# A helical minibinder against Darcynin

The binder covers a patch of the bacterial protein Darcynin where helices meet neighbouring loops. This surface mixes exposed hydrophobic side chains with charged residues and backbone groups available for hydrogen bonding.

Target sequence: MTTTKQLNHVYFMLVKTTVIWLRLTPKERFKFLETTISPILKKHRSVKMRFFDSEAFSGHFTDVLMWETSEVKDYQFLVEELRETLFWGTYFEIVEIVPSIENAYALYYEVEPLSAA

The binder is a 94-residue helical miniprotein that faces the target mainly through its third and fourth helices.

Starting binder sequence: SNEERLKRAREIMEELRKKLKDPKAREYLEKAMRLAEEYVKTKSKKVAEEIEETLMKVAARLFELQDEGDEEASELIESVAMAAHLIKLIIESQ

The predicted pose of the binder on its target:
């Protein structure tokens, strides 16, 4: 069994904070993240998430969430649950989702990824 | 399902009706609840859009009360937002 045949699907989710989110106190924001978002992330542990602040660099979105998984269905199941929460469209506008595959060309040609050089 | 989303939204609005004290917020909530009854009968996307818009007015009023230091109003904002969110999901699915 080898990991070279397994694709790493990466979804860059570009989001923008809404007026509703911005008017929440820090305590209310942390409570929401702890009670609603954190449990979803823990339930779908096959999907990894990294959060990036981008407000200083863009006028169209405020943050980027990078979702990684080896199974597309795992991302889909996480998103179905996430869509039912205030995150999706009420606290954060989903500006764009960019589906990607990490180093797909290197995998196809069986060469070293550019990032490894 | 949309039927479950509407049921949950209406349950939230009933609980809000018990807790809201501000006359202006209550007026908007009562209107949203009447529109929800109309939506059950018509399934009109336009009616659903009016429900969401009206609930956002409840939220806006609660934010005004929060700015004035009303902690009870502040605690209800999430519930109003959830009701509006469930309606938004119904609208987007039509």
């Amino acid at each position: 069994m080898t990991t070279t045949k397994q694709l790493n699907h990466v979804y860059f989710m570009l989001v923008k904070t809404t007026v509703i989110w911005l008017r929440l106190t820090p305590k209310e924001r942390f409570k929401f993240l702890e009670t609603t978002i954190s449990p979803i992330l823990k339930k779908h542990r096959s999907v990894k998430m990294r959060f990036f602040d981008s407000e200083a660099f863009s006028g169209h979105f405020t943050d980027v969430l990078m979702w990684e998984t080896s199974e597309v269905k795992d991302y889909q199941f996480l998103v179905e649950e996430l869509r039912e929460t205030l995150f999706w469209g009420t606290y954060f506008e989903i500006v764009e989702i960019v589906p990607s595959i990490e180093n797909a060309y290197a995998l196809y040609y069986e060469v070293e990824p550019l990032s490894a050089a | 399902s949309n039927e479950e989303r509407l049921k949950r939204a209406r349950e939230i609005m009933e609980e809000l009706r018990k807790k809201l004290k501000d006359p202006k917020a209550r007026e908007y909530l009562e209107k949203a609840m009447r529109l929800a009854e109309e939506y059950v009968k018509t399934k009109s996307k336009k009616v659903a859009e009016e429900i969401e818009e009206t609930l956002m007015k409840v939220a806006a009023r609660l934010f005004e009360l929060q700015d004035e230091g009303d902690e009870e109003a502040s605690e209800l904002i999430e519930s109003v937002a959830m009701a509006a969110h469930l309606i938004k999901l119904i609208i987007e699915s039509q």

All the structures and changes in binding described here are computed, and none has been measured. Each mutant is made from the best design so far and compared with it.

## Helix 4 and the target loop around Thr85

The first mutant is His85Asn. The binder's His85, on helix 4, lies against target Thr85 and Leu86 and hydrogen-bonds to Thr90 and to the backbone of Arg83 and Thr85. Predicted affinity falls sharply. The mutant cannot be placed reliably on the target, so its contacts are unknown, but asparagine probably lacks the reach and the ring surface to combine these polar and packing roles.

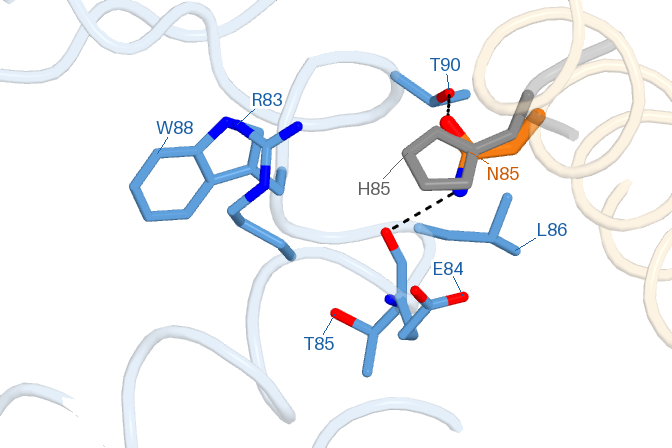
His85Asn beside target Arg83, Thr85, Leu86 and Thr90, with the old side chain in gray, the new one in orange and target residues in blue. Throughout, dashed lines are the polar contacts of just the one model drawn; the text follows the consensus of the predictions, so the two can differ.

His85Asp puts a carboxylate in place of the same loop-binding histidine. It is predicted to diminish binding, and again the docking is uncertain. Aspartate is as short as asparagine and, when charged, cannot donate a hydrogen bond, so it seems a poor substitute for the ring.

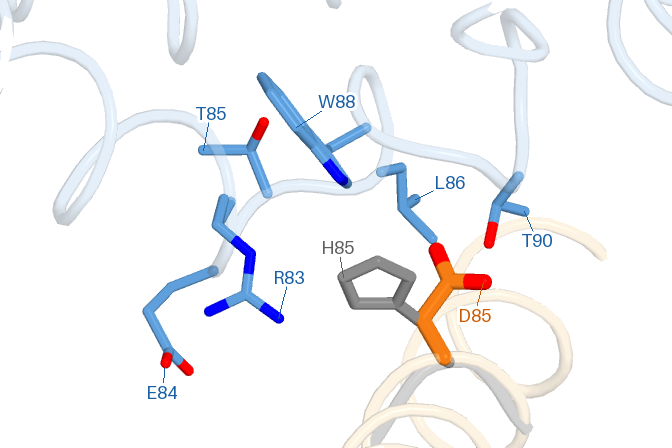
His85Asp, laid onto the earlier design's pose, with target Arg83, Thr85, Leu86 and Thr90.

## The target surface from Ile20 to Glu28

On binder helix 3, Phe63Leu replaces a ring that rests on target Ile20 and Arg23, at a position that also makes a backbone hydrogen bond to Arg23. The result is a predicted loss. No dependable arrangement of the complex emerges; leucine keeps the hydrophobic character but may cover this surface less well than a broad, flat ring.

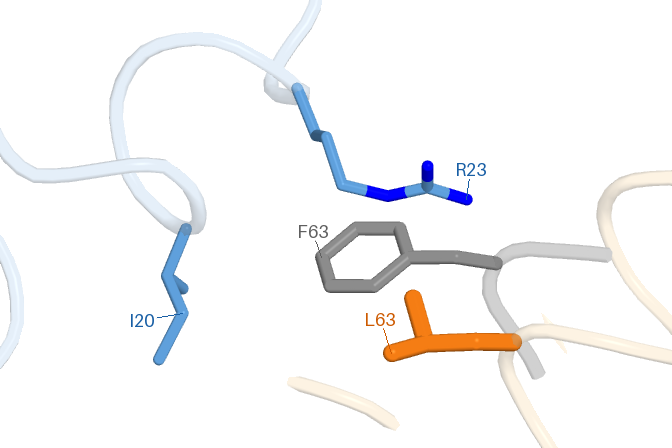
Phe63Leu with target Ile20 and Arg23.

Glu78Leu changes a helix 4 glutamate that only grazes target Leu86 and Tyr91. This edit is expected to hurt badly. The binder has no well-defined position afterwards, and the glutamate's slight contacts do not explain so large an effect. Nearby hydrophobic target residues are evidently no guarantee that a hydrophobic replacement will suit.

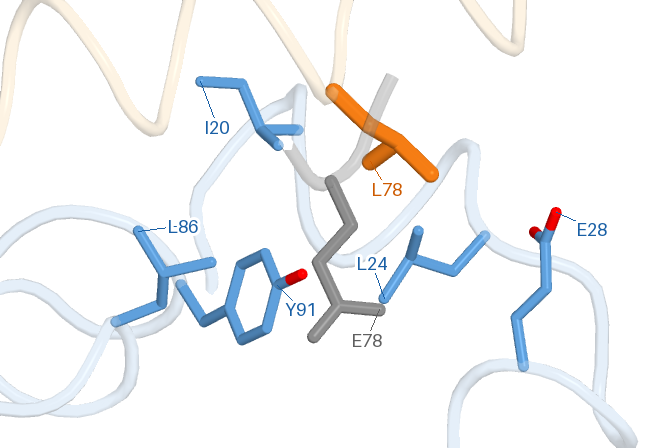
Glu78Leu among target Ile20, Leu24, Glu28, Leu86 and Tyr91.

Gln66Tyr/Glu78Phe puts aromatic rings at two lightly engaged binder positions: Gln66 on helix 3 brushes target Arg23 and Glu28, and Glu78 brushes Leu86 and Tyr91. A large predicted loss follows, with no trustworthy model of the complex. The edits cannot be separated, although both mutants that make position 78 hydrophobic fare poorly, which suggests that its charge or polarity matters.

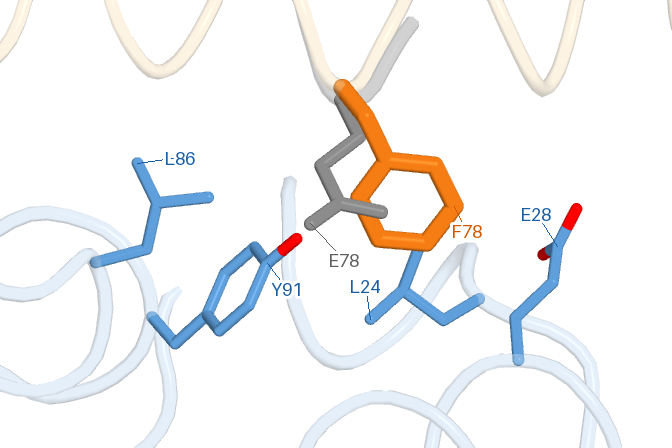
Glu78Phe with target Leu24, Glu28, Leu86 and Tyr91.

Ala60Glu lengthens a helix 3 residue that has no persistent contact with the target. It is predicted to boost binding greatly. The new glutamate forms a salt bridge with target Arg23, while binder Phe63 gains packing against target Leu24 and binder Gln66 hydrogen-bonds to the Arg23 backbone. Pairing the arginine's charge probably helps settle this stretch of helix onto the target. Glu60 is carried forward.

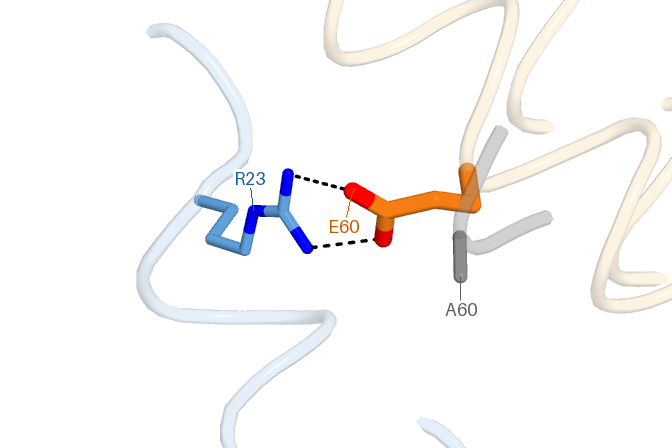
Ala60Glu with target Arg23.

## Along the paired faces of helices 3 and 4

Glu75Trp/Ala81Ile enlarges two helix 4 residues. Glu75 skims target Lys27 and Glu28, and Ala81 sits against target Leu86. Predicted affinity falls. The tryptophan finds no steady partner, and the isoleucine still packs only against Leu86. Meanwhile binder Phe63 loses target Ile20, and binder Gln66 loses its bond to the Arg23 backbone, so the added bulk may shift the binder without gaining useful contact.

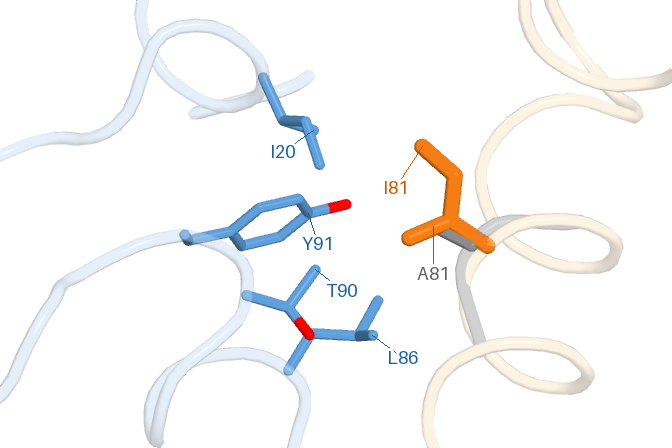
Ala81Ile with target Ile20, Leu86, Thr90 and Tyr91.

In Phe63Leu/Leu89Ile, the phenylalanine being replaced now covers target Ile20, Arg23 and Leu24, and Leu89 on binder helix 4 leans on target Glu84. The pair is predicted to diminish binding severely. The complex is too uncertain for its contacts to be read. This agrees with the earlier result for Phe63Leu alone, though the change of branching at position 89 may contribute.

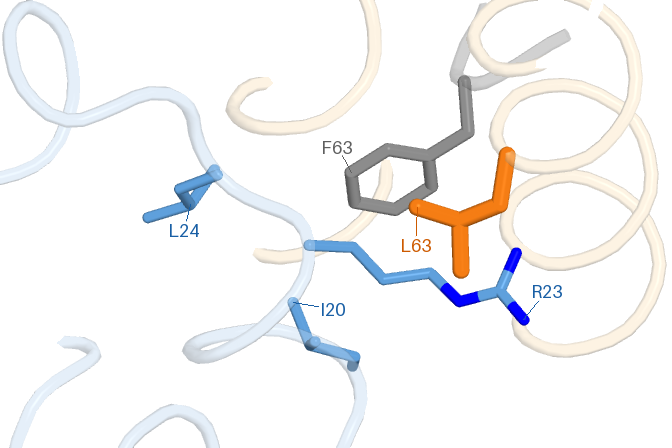
Phe63Leu with target Ile20, Arg23 and Leu24.

Glu75Tyr/Ile77Val alters the margin of helix 4, where Glu75 just reaches target Lys27 and Glu28, and Ile77 just reaches Leu24. These edits are expected to hurt. Neither new side chain holds a contact with the target. Binder Phe63 regains its backbone hydrogen bond to target Arg23 but leaves Leu24, and both the Glu60 salt bridge and the Gln66 hydrogen bond to Arg23 disappear. Peripheral changes on one helix apparently can disturb how its neighbour sits.

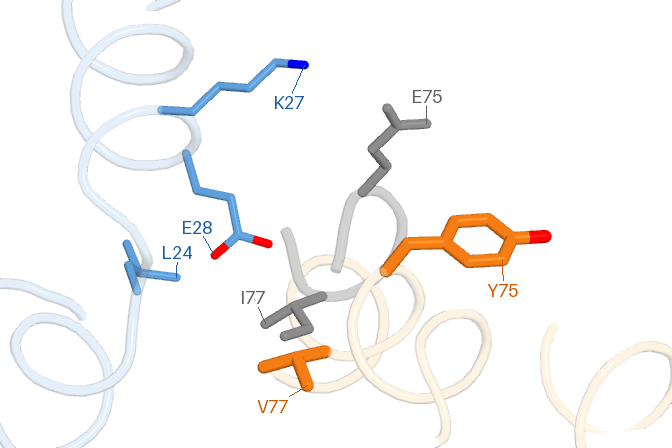
Glu75Tyr/Ile77Val with target Leu24, Lys27 and Glu28.

## The target loop around Gly89 and Thr90

Lys88Glu reverses the charge of a helix 4 lysine that hydrogen-bonds to the backbone of target Gly89. The predicted loss is large. Glutamate makes no lasting contact, and binder Phe63 comes off target Leu24. The likely reason is that lysine can donate a hydrogen bond to a backbone carbonyl, whereas a carboxylate cannot and would be repelled by that oxygen.

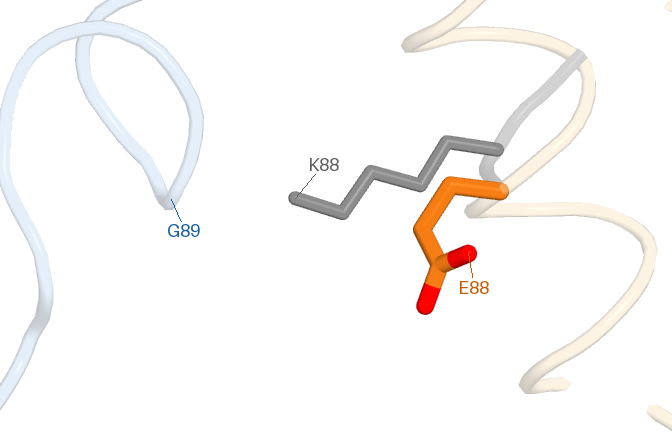
Lys88Glu with target Gly89.

Glu60Asp/His85Ser shortens both the binder's salt-bridge partner for target Arg23 and the histidine that engages target Arg83, Thr85, Leu86 and Thr90. Together they are predicted to diminish binding. Aspartate keeps the salt bridge, but serine makes only glancing contact with Thr85, Leu86 and Thr90. Loss of the histidine's packing and hydrogen bonds is the likelier cause, in line with the other replacements there, although a cost from the shorter acid cannot be excluded.

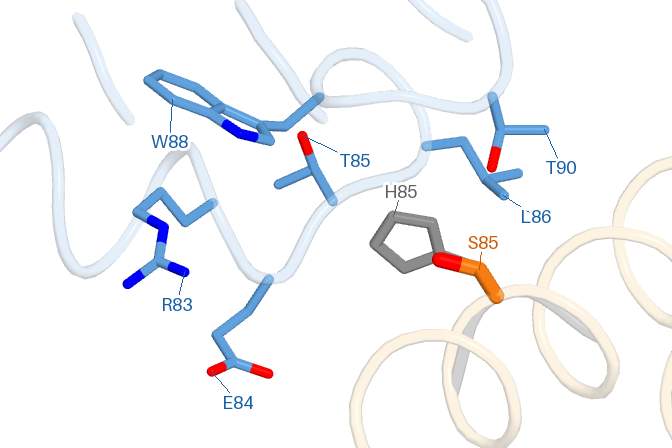
His85Ser with target Arg83, Thr85, Leu86 and Thr90.

## The hydrophobic patch at Ile20 and Leu86 and its charged rim

Glu52Tyr/Ala81Leu combines an edit on helix 3, where Glu52 has no steady target contact, with one at the alanine that touches target Leu86. Predicted affinity rises. Tyr52 also lacks a steady contact, but Leu81 spans target Ile20, Leu86 and Tyr91. Leucine branches farther from the backbone than isoleucine and suits a helix better, which may let it fill space that alanine and isoleucine leave open. The contacts point to Leu81, though neither edit is tested alone. Both are carried forward, despite the loss of the bond between binder Gln66 and the target's Arg23 backbone.

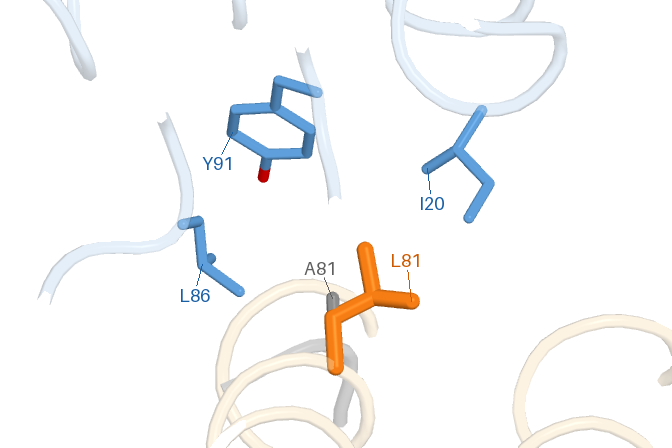
Ala81Leu with target Ile20, Leu86 and Tyr91.

Val58Ala/Gln66Arg changes two helix 3 residues: Val58 makes no regular contact, and Gln66 lightly touches target Arg23 and Glu28. This mutant brings a predicted gain. Ala58 stays out of contact, while Arg66 forms a salt bridge with Glu28 and restores the hydrogen bond to the Arg23 backbone. These interactions plausibly outweigh the cost of approaching the positive charge of Arg23, though a contribution from Ala58 remains possible. Both edits join the best design so far.

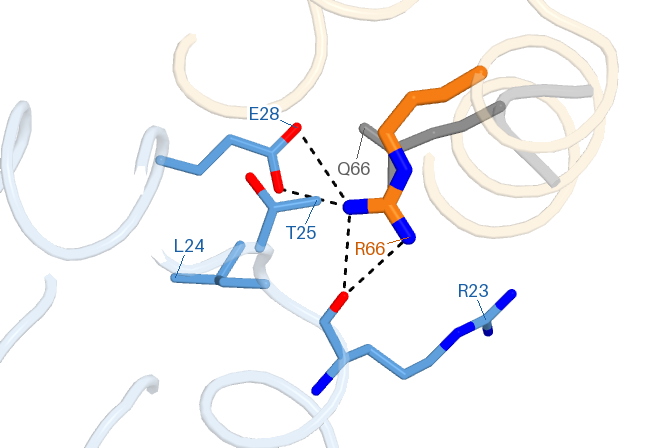
Gln66Arg with target Arg23, Leu24, Thr25 and Glu28.

Glu60Gly/Leu81Phe exchanges the glutamate paired with target Arg23 for glycine, and the leucine on target Ile20, Leu86 and Tyr91 for an aromatic residue. Predicted affinity falls steeply. The salt bridge is gone, Phe81 keeps Ile20 and Leu86 but trades Tyr91 for Thr90, and binder Met56 loses its contact with Ile20. The missing charge, glycine's tendency to loosen a helix and the larger ring could all play a part.

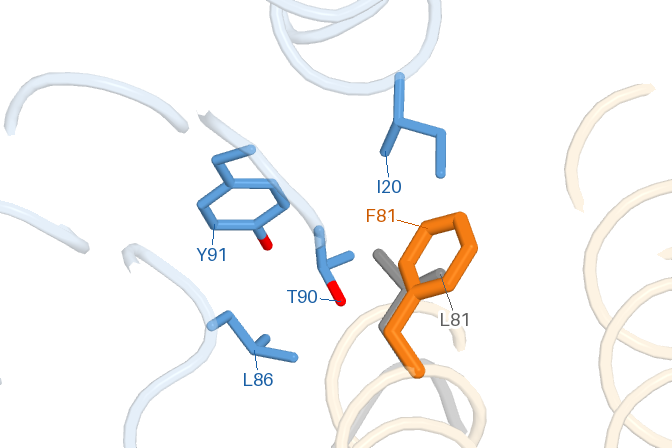
Leu81Phe with target Ile20, Leu86, Thr90 and Tyr91.

Phe63Ser/Lys88Gln edits both contact helices. In the best design so far, Phe63 lies on target Arg23 and Leu24, and Lys88 bonds to the backbone of target Gly89. The combination is expected to hurt greatly. Serine scarcely reaches Arg23, and glutamine has no stable partner. Binder Met56 also leaves target Ile20, binder Ser74 loses its hydrogen bond to Glu28, and the charge of binder Arg66 is no longer close to Arg23. Removing supports on both helices probably loosens the interface broadly.

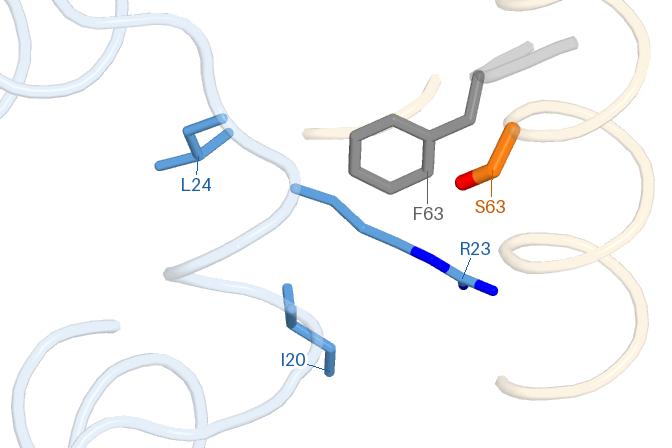
Phe63Ser with target Ile20, Arg23 and Leu24.

On helix 4, Ser74Gln/Leu81Tyr replaces the serine that hydrogen-bonds to target Glu28 and the leucine seated on target Ile20, Leu86 and Tyr91. The outcome is a large predicted loss. Glutamine keeps the bond to Glu28, but tyrosine packs against only Ile20 and Leu86. Binder Phe63 loses target Leu24, and the charge of binder Arg66 moves away from Arg23. Both aromatic residues tried at position 81 miss Tyr91, suggesting that a ring fits poorly, though each comes with a second edit.

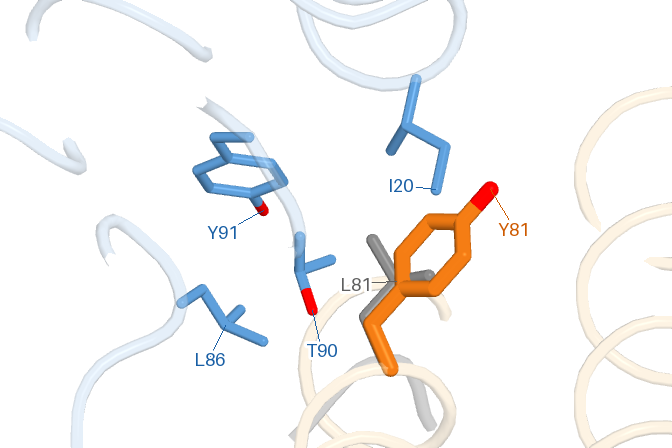
Leu81Tyr with target Ile20, Leu86, Thr90 and Tyr91.

Arg8Asn/Met56Val changes a helix 1 arginine that grazes target Glu84 and the helix 3 methionine that rests on target Ile20. The mutant is predicted to diminish binding. Neither replacement keeps a steady contact. Valine is probably too short to reach Ile20, and removing the arginine may weaken a loose attraction to Glu84.

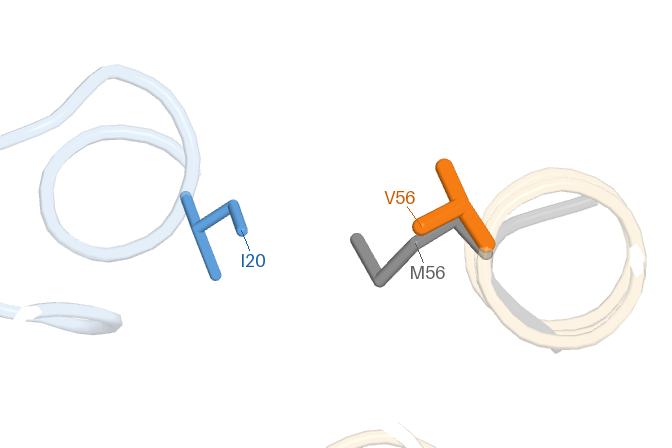
Met56Val with target Ile20.

## The interface as a whole

The best design overall is Glu52Tyr/Val58Ala/Ala60Glu/Gln66Arg/Ala81Leu. Its predicted binding is far better than that of the starting design, and its interface is modelled with confidence.

Final binder sequence: SNEERLKRAREIMEELRKKLKDPKAREYLEKAMRLAEEYVKTKSKKVAEEIYETLMKAAERLFELRDEGDEEASELIESVLMAAHLIKLIIESQ

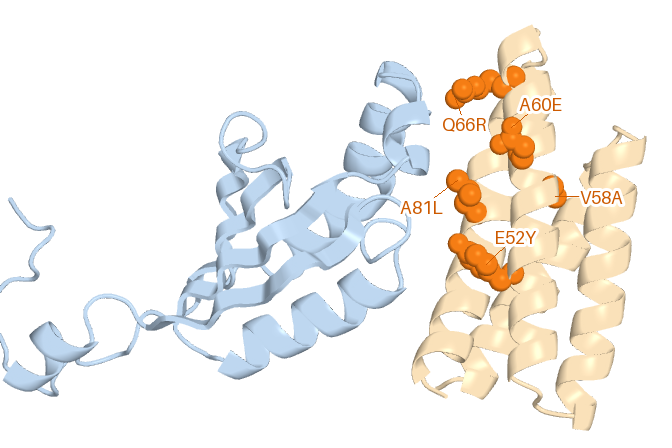
The final complex, with the target in pale blue, the binder in pale orange and the side chains that differ from the start as orange spheres.

The predictions favor a binder with a closely fitted hydrophobic centre. Leucine at position 81 meets target Ile20, Leu86 and Tyr91, flanked by the long side chains of binder Met56 on Ile20 and Met82 on Leu86. An aromatic ring at binder position 63 covers target Arg23 and Leu24.

Around that centre, they favor complementary charges and hydrogen bonds. An acid at binder position 60 pairs with target Arg23, the only predicted gain traced to a single edit, while binder Arg66 and Ser74 engage target Glu28. The target loop is best served by binder His85, which both packs and hydrogen-bonds, and by Lys88 reaching the Gly89 backbone. Target Glu84 takes a salt bridge from binder Arg5 and packing from Leu89.

The predictions argue against shrinking binder His85 or Phe63, reversing the charge of Lys88, or making Glu78 hydrophobic, even though it packs against target Leu86 in the final model. On the weaker evidence of paired edits, they also disfavor isoleucine or aromatic residues at 81, bulky rings at 75, glycine at 60 and a short side chain at 56.